# Tuning an antibody against S-adenosylmethionine decarboxylase

The target is S-adenosylmethionine decarboxylase from a Thorarchaeota archaeon.

Target sequence: MMSLGVSVLIDLFGVTDPRPHQADWWERTLEDAVRVAGLTEIGLLAHQFPDQLHPGAGGLGHERPGGATAVALLAESHISVHTWPEFGRVLVDILTCGSNMDVDAVADLIEKSVPHTDMVVTRVPRGGDHE

Starting antibody Fv, numbered sequentially along each chain: VH: QVQLVQSGAEVKKPGASVKVSCKASGYTNTSLALSWVRQAPGQGLEWMGVIKYFGRTNYAQKLQGRVTMTTDTSTSTAYMELRSLRSDDTAVYYCARVVSGAAMVWGQGTTVTVSS VL: DIQMTQSPSSLSASVGDRVTITCRASEDIYNLLSWYQQKPGKAPKLLIYADDILHTGVPSRFSGSGSGTDFTLTISSLQPEDFATYYCQQGYSIWTFGQGTKLEIK

Folding the sequences together gives this model.
């Protein structure tokens, strides 16, 4: 056994739809991901960042929509999400402790639920013996 | 910019196999989800199957048992192999990058001609 | 499998015309519907995904609408380069394509 777990990093680009930048949207989407992947939810937390005035080029700021952050705590590990509306970016982190999670099912759900122009998936082995 | 570059045209006899490659440029060390779609002369688009980010495949029922889709993450290359070729497998074969439930990027196509 | 039915199968129109093509799914696909343009000898090109989102670089005369099972592609003012075959595709389940609509110059 080479590793204790795997981090699956999902980067979504070109996310200009405002819905995936809302905390309540991610509450529902993470509940669906847990259901589709057959996972056991222990808890779920989501936070909505308020709209804020941001400095613009040339020193004048404009109000920008706030993003969201969320975590699904699972018996199997966790899924977390953080969004950046100003960059049209959503980052999803999945830590799994083995073969109990259907990561392709979660990736399918996200791919179909979140309008985007690209999605990059990276897999990182975790916690194995090191040398 | 991501591009998909496919291997060149093939001429095969019935009963042979063909293996088409699809190289994704602009990515390093990433997993890709790719669909394969073919088009017989004068016909519409026919979905063949998909290989997902972690290697799970789903094939069109008509092709189950004759098709194999694989990826090599180290070279960012996908492969589609179709076995036991028949004349009605003559088509242009496309790979496509799956994004938002759509074929966001298409390869240029690979013509496979099956004739005796 | 979800069947996708396009109408019409072929269409003749003039430059400047408004053109509509419809696509019907055999069951609810929500908004997971895409439209493609294909010219002879070329790979298909994505026009619209997620029902109504215009793909980067596609002219604004193209638009999509609909939901559930009934979808429409509209070209508001037809240009010479728009004569092609158009396909719809559902991405809700295993992909299926409509049979195509050939748009010809009148």
């Amino acid at each position: 056994m080479m590793s204790l777990g795997v981090s699956v990093l999902i980067d979504l680009f070109g996310v200009t739809d405002p819905r995936p930048h809302q905390a309540d949207w991610w509450e529902r989407t993470l509940e669906d991901a847990v259901r589709v992947a057959g996972l056991t939810e222990i808890g779920l937390l989501a936070h909505q960042f308020p709209d804020q005035l941001h400095p613009g080029a040339g020193g004048l700021g404009h109000e920008r929509p706030g993003g969201a952050t969320a975590v699904a705590l699972l018996a199997e590990s966790h899924i977390s999400v953080h969004t950046w509306p100003e960059f049209g970016r959503v980052l999803v982190d999945i830590l799994t402790c083995g073969s109990n999670m259907d990561v392709d099912a979660v990736a399918d759900l996200i791919e179909k639920s979140v309008p985007h122009t690209d999605m990059v998936v990276t897999r990182v082995p975790r916690g194995g013996d090191h040398e | 910019q991501v591009q998909l570059v496919q291997s060149g045209a093939e001429v095969k006899k019935p009963g042979a196999s063909v293996k088409v490659s699809c190289k994704a440029s602009g990515y390093t060390n990433t997993s890709l989800a790719l669909s394969w779609v073919r088009q017989a002369p004068g016909q519409g688009l026919e979905w063949m199957g998909v290989i997902k980010y972690f290697g799970r495949t789903n094939y069109a029922q008509k092709l189950q048992g004759r098709v194999t889709m694989t990826t090599d993450t180290s070279t960012s290359t996908a492969y589609m192999e179709l076995r036991s070729l028949r004349s009605d497998d003559t088509a242009v074969y496309y790979c496509a990058r799956v994004v938002s439930g759509a074929a966001m990027v298409w390869g240029q196509g690979t013509t496979v001609t099956v004739s005796s | 499998d979800i069947q996708m039915t396009q109408s019409p199968s072929s269409l003749s129109a003039s430059v400047g015309d408004r053109v509509t093509i419809t696509c019907r799914a055999s069951e609810d696909i929500y908004n997971l519907l895409s439209w493609y343009q294909q010219k002879p000898g070329k790979a298909p090109k994505l026009l619209i995904y997620a029902d109504d989102i215009l793909h980067t670089g596609v002219p604004s005369r193209f638009s999509g609408s609909g939901s559930g099972t009934d979808f429409t592609l509209t070209i508001s003012s037809l240009q010479p380069e728009d004569f092609a075959t158009y396909y719809c595709q559902q991405g809700y389940s295993i992909w299926t394509f409509g049979q195509g609509t050939k748009l010809e110059i009148k």

All structures and binding effects here are computed predictions, not measurements.

## CDR-H3 beside the target's strand

What happens when VH Val99 is mutated to Thr? Predicted binding becomes much stronger, and this design is now the incumbent, the best so far. Valine rests against the target's His116, Thr117 and Asp118, where a loop runs into a strand, while threonine stays against His116 and Thr117. A hydroxyl on a similar shape may suit these polar neighbours, but the contacts do not explain so large a gain.

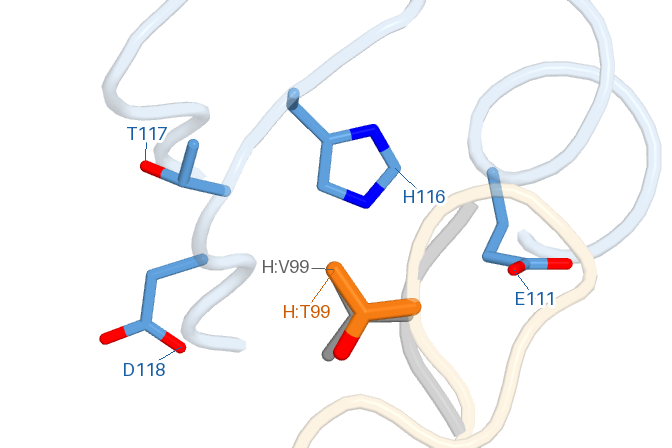
VH Val99 to Thr near target Glu111, His116, Thr117 and Asp118, with the old side chain gray, the new one orange and the target's residues blue. The close-ups each come from a single predicted structure, whose polar contacts are dashed; the discussion ignores those that don't recur across predictions.

## CDR-H2 and the light-chain edge

How does the incumbent respond to VH Tyr53 to Lys together with VH Phe54 to Thr? Binding is predicted to be far weaker, and both mutations are dropped. The tyrosine lies on the target's Met119 and Val121, and the phenylalanine on Val8, Val103, Asp104, Val121 and Arg123. The variant cannot be placed reliably, but removing both rings plausibly leaves this largely nonpolar patch poorly covered.

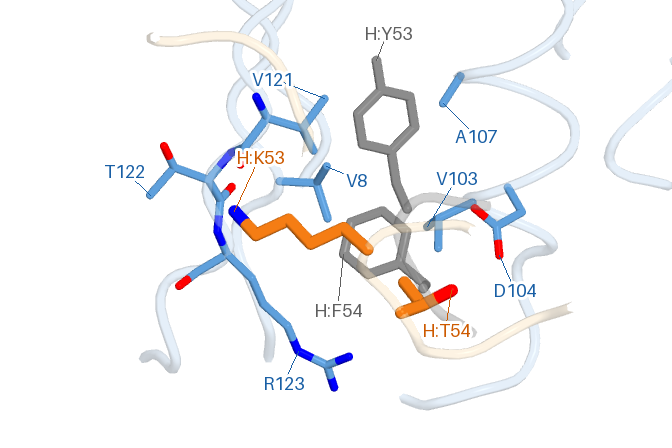
VH Tyr53 to Lys and Phe54 to Thr, laid onto the earlier design's pose, with target Val8, Val103, Asp104, Ala107, Val121, Thr122 and Arg123.

What about VH Phe54 to Ser, paired with VL Gly91 to Val? Predicted binding is about the same, so the incumbent stays. Serine gives up the ring's packing but hydrogen-bonds to target Asp104, and VH Arg56 gains a salt bridge to that aspartate. VL position 91 only grazes target Lys112 either way. The ring is evidently replaceable here, perhaps because polar contacts compensate.

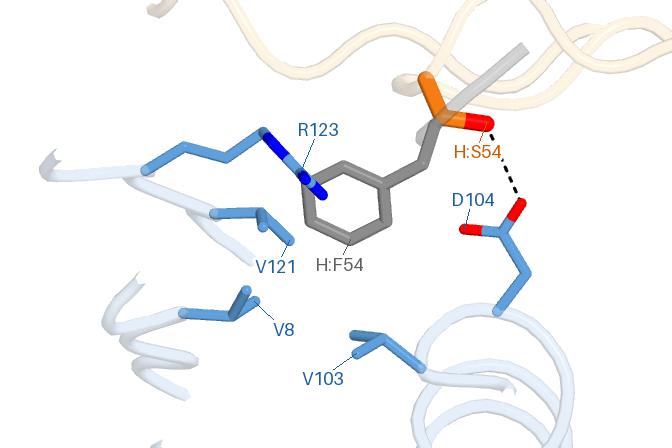
VH Phe54 to Ser with target Val8, Val103, Asp104, Val121 and Arg123.

The next step combines VH Phe54 to Val, VL Leu32 to Asn and VL Tyr49 to Asn: what follows? The model predicts much weaker binding, and none is kept. In the incumbent, VL Leu32 leans on target Lys112, and VL Tyr49 brushes target His116 and Thr117. Shrinking these along with the VH ring may remove too much contact surface, though without a dependable pose the cause stays open.

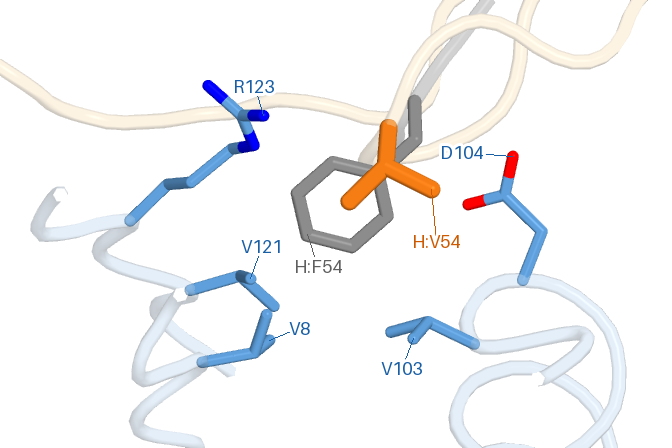
VH Phe54 to Val with target Val8, Val103, Asp104, Val121 and Arg123.

Where do VH Gly55 to Ala, VH Gly101 to Asn and VL Leu32 to Gln lead? They give far weaker predicted binding and are discarded. VH Gly55 sits at the fringe of target Asp104, while the backbone of VH Gly101 hydrogen-bonds to target Glu111. Glycine permits turns and close approaches that other residues resist, so either replacement could matter, as could the loss of leucine's packing on target Lys112. No trustworthy structure emerges to decide.

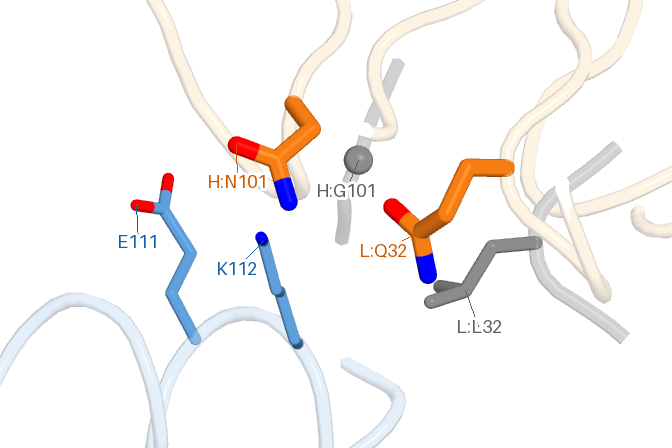
VH Gly101 to Asn and VL Leu32 to Gln with target Glu111 and Lys112.

What comes of VH Tyr53 to Phe with VH Arg56 to Ser? Predicted binding is stronger, and the pair joins the incumbent. The ring, now without its hydroxyl, keeps target Met119 and Val121 and also reaches Ala107 and Glu111 on the helix. Serine trades arginine's salt bridge with target Asp102 for a hydrogen bond to Asp104, and VH Lys52 loses its bridge to target Asp108. Broader packing may outweigh the lost charge pairs, though neither mutation is tested alone.

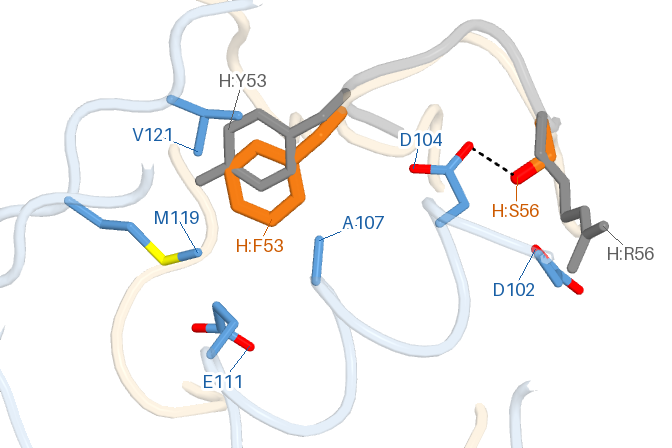
VH Tyr53 to Phe and Arg56 to Ser with target Asp102, Asp104, Ala107, Glu111, Met119 and Val121.

## Around the end of the target's helix

How do VH Arg97 to Met and VH Gly101 to Tyr fare? Predicted binding is much weaker, leaving the incumbent in place. The arginine forms a salt bridge with target Asp118 and a hydrogen bond to the backbone of Met119, roles that methionine is ill equipped to fill. Tyrosine also adds bulk beside target Glu111. Either could be responsible, and the variant's position is too uncertain to say more.

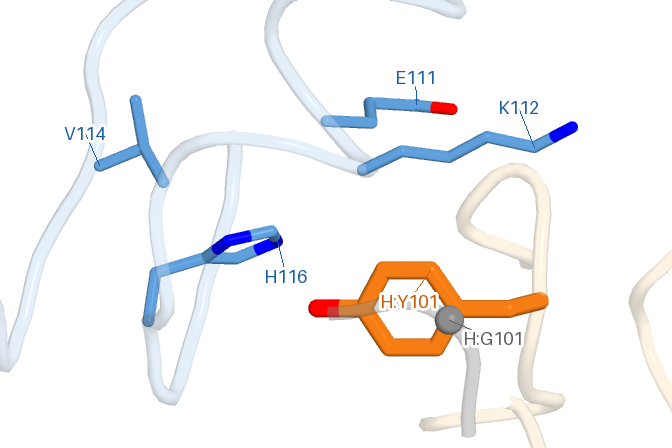
VH Gly101 to Tyr with target Glu111, Lys112, Val114 and His116.

What does VH Ser100 to Arg do on its own? It leaves predicted binding far weaker and is rejected. The serine hydrogen-bonds to target Glu111 through its own backbone, and to both the backbone and side chain of target His116. Arginine yields no convincing pose, probably because it is too long for a site that a small hydroxyl fits closely.

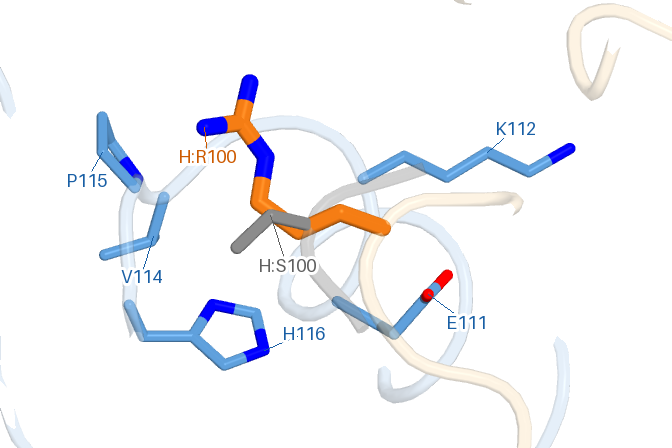
VH Ser100 to Arg with target Glu111, Lys112, Val114, Pro115 and His116.

And VL Ile53 to Met, in CDR-L2? Predicted binding hardly moves, so isoleucine remains. Isoleucine sits against the target's loop residue Pro115, whereas methionine merely skims target Thr16. This peripheral contact seems to contribute little.

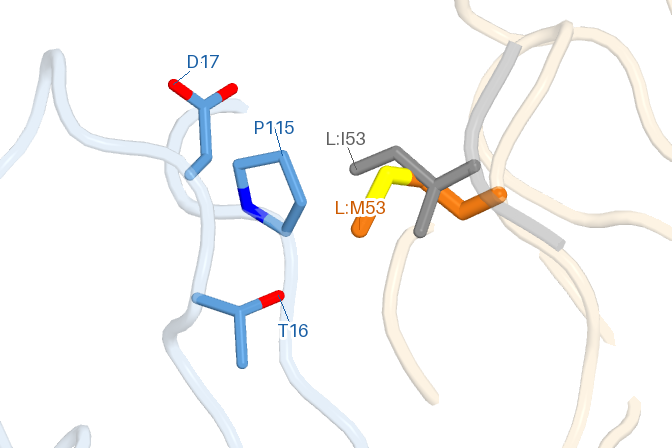
VL Ile53 to Met with target Thr16, Asp17 and Pro115.

What if VH Ser31 goes to Arg and VH Gly101 to Glu? Much weaker binding is predicted, and the incumbent stands. The arginine preserves serine's backbone pairing with target Val121 but brings a positive charge near Arg123. The glutamate preserves the backbone bond to target Glu111 but sits close to that acid and to Asp108. Repulsion at either site could contribute, as could crowding.

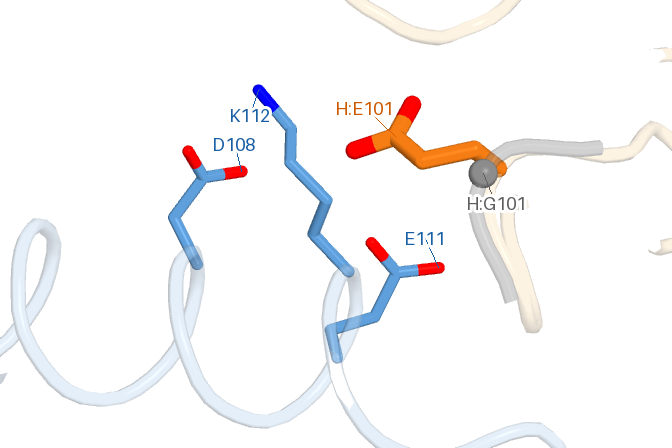
VH Gly101 to Glu with target Asp108, Glu111 and Lys112.

What happens with VH Gly101 to Arg alone? Predicted binding is again far weaker, so glycine stays. Arginine gains a salt bridge with target Asp108, but approaches the positive Lys112 and forfeits the backbone bond to Glu111. VH Phe53 and Val98 lose their packing on that glutamate too. With Asn, Tyr and Glu also appearing in weaker predicted designs, the likely common problem is a side chain where the loop needs to lie close to the helix.

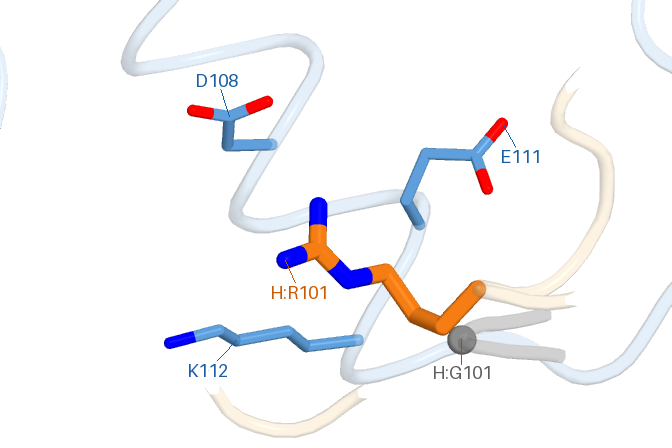
VH Gly101 to Arg with target Asp108, Glu111 and Lys112.

## The margins of the interface

What results from VH Thr30 to Ser, VH Lys52 to Phe and VL Leu32 to Val? The combination has stronger predicted binding and becomes the incumbent. Serine packs against target Val120, whereas threonine hydrogen-bonds to the backbone of Val121. Phenylalanine extends lysine's packing on target Asp104 to Asp108, and valine eases away from target Lys112. Covering more helix may help, but the credit cannot be divided.

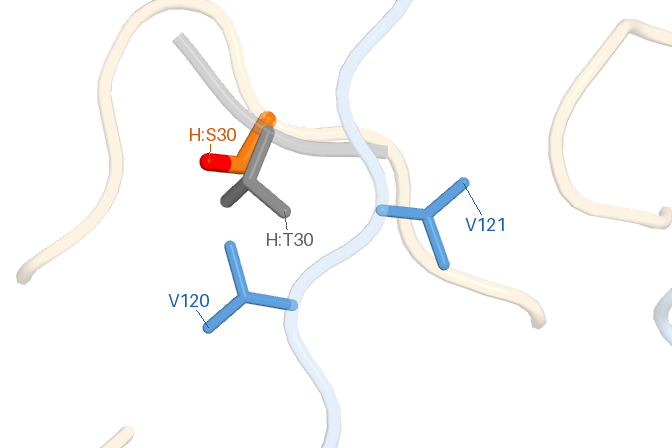
VH Thr30 to Ser with target Val120 and Val121.

How about VH Met104 to Ile with VL Ile94 to Gly? Predicted binding is stronger again, and both are carried forward. The new isoleucine makes less contact with target Thr117 than methionine does, and VL position 94 has no lasting target contact in either form. The benefit may be indirect, through loop positioning: VH Val98 regains packing on target Glu111, VH Ser100 adds a backbone bond to His116, and VL Tyr49 settles against Pro115.

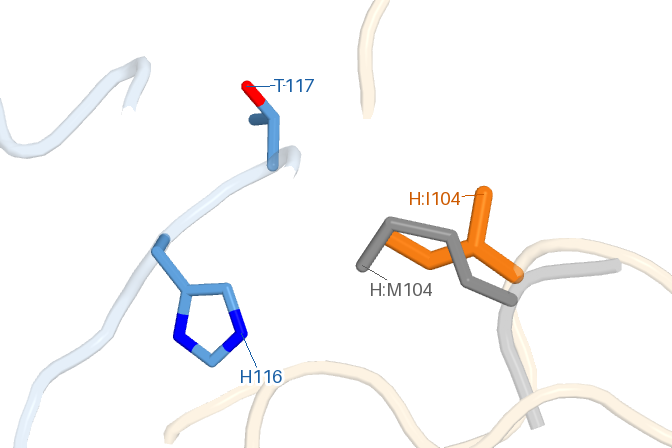
VH Met104 to Ile with target His116 and Thr117.

What follows from VH Ser30 to Asp, VH Phe52 to Met and VL Tyr49 to Val? Predicted binding turns out much weaker, and all are set aside. Aspartate loses the packing on target Val120 and the bond to Val121's backbone that serine makes in the incumbent. Methionine still covers target Asp104 and Asp108, while valine meets Thr117 instead of Pro115. Despite new hydrogen bonds elsewhere, VH Tyr27, Phe53 and Phe54 each lose some packing, suggesting a looser fit.

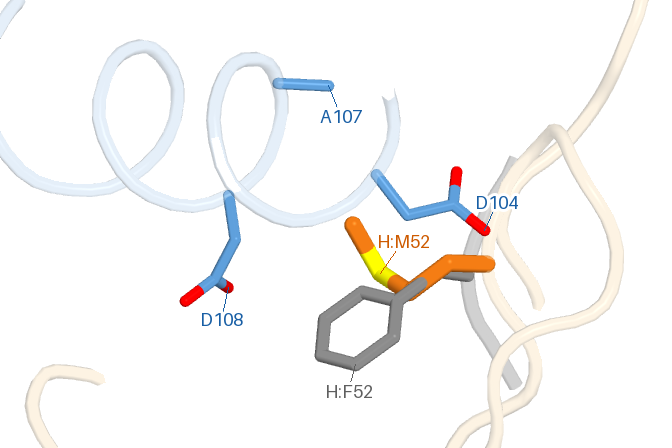
VH Phe52 to Met with target Asp104, Ala107 and Asp108.

## What the target asks of a binder

The best design carries VH Ser30, Phe52, Phe53, Ser56, Thr99 and Ile104, with VL Val32 and Gly94. Its predicted binding is far stronger than the starting antibody's, and its interface is modelled with confidence.

Final sequence: VH: QVQLVQSGAEVKKPGASVKVSCKASGYTNSSLALSWVRQAPGQGLEWMGVIFFFGSTNYAQKLQGRVTMTTDTSTSTAYMELRSLRSDDTAVYYCARVTSGAAIVWGQGTTVTVSS VL: DIQMTQSPSSLSASVGDRVTITCRASEDIYNVLSWYQQKPGKAPKLLIYADDILHTGVPSRFSGSGSGTDFTLTISSLQPEDFATYYCQQGYSGWTFGQGTKLEIK

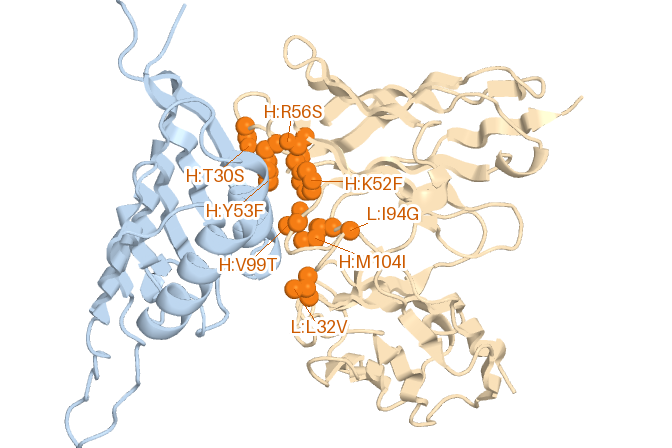
The whole final complex, with the target pale blue, the binder pale orange and side chains that differ from the start as orange spheres.

The predictions favor a binder that spans the target's helix from Val103 to Lys112 and its strand from Thr117 to Arg123. Aromatic rings at VH 52 to 54 cover this surface, though serine can stand in at 54 in one combination. Serines at VH 30 and 31 meet the backbone of target Val121, VH Ser56 bonds to Asp104, and VH Arg97 pairs with Asp118.

Near target Glu111 and His116, the predictions favor small residues: threonine at VH 99, serine at 100 and glycine at 101. The light-chain edge looks more forgiving, at least at VL 53. They argue against bulk at VH 100 or 101, placing like charges together, and removing several packing side chains at once. A new salt bridge appears to be a poor trade when it disturbs the close fit around it.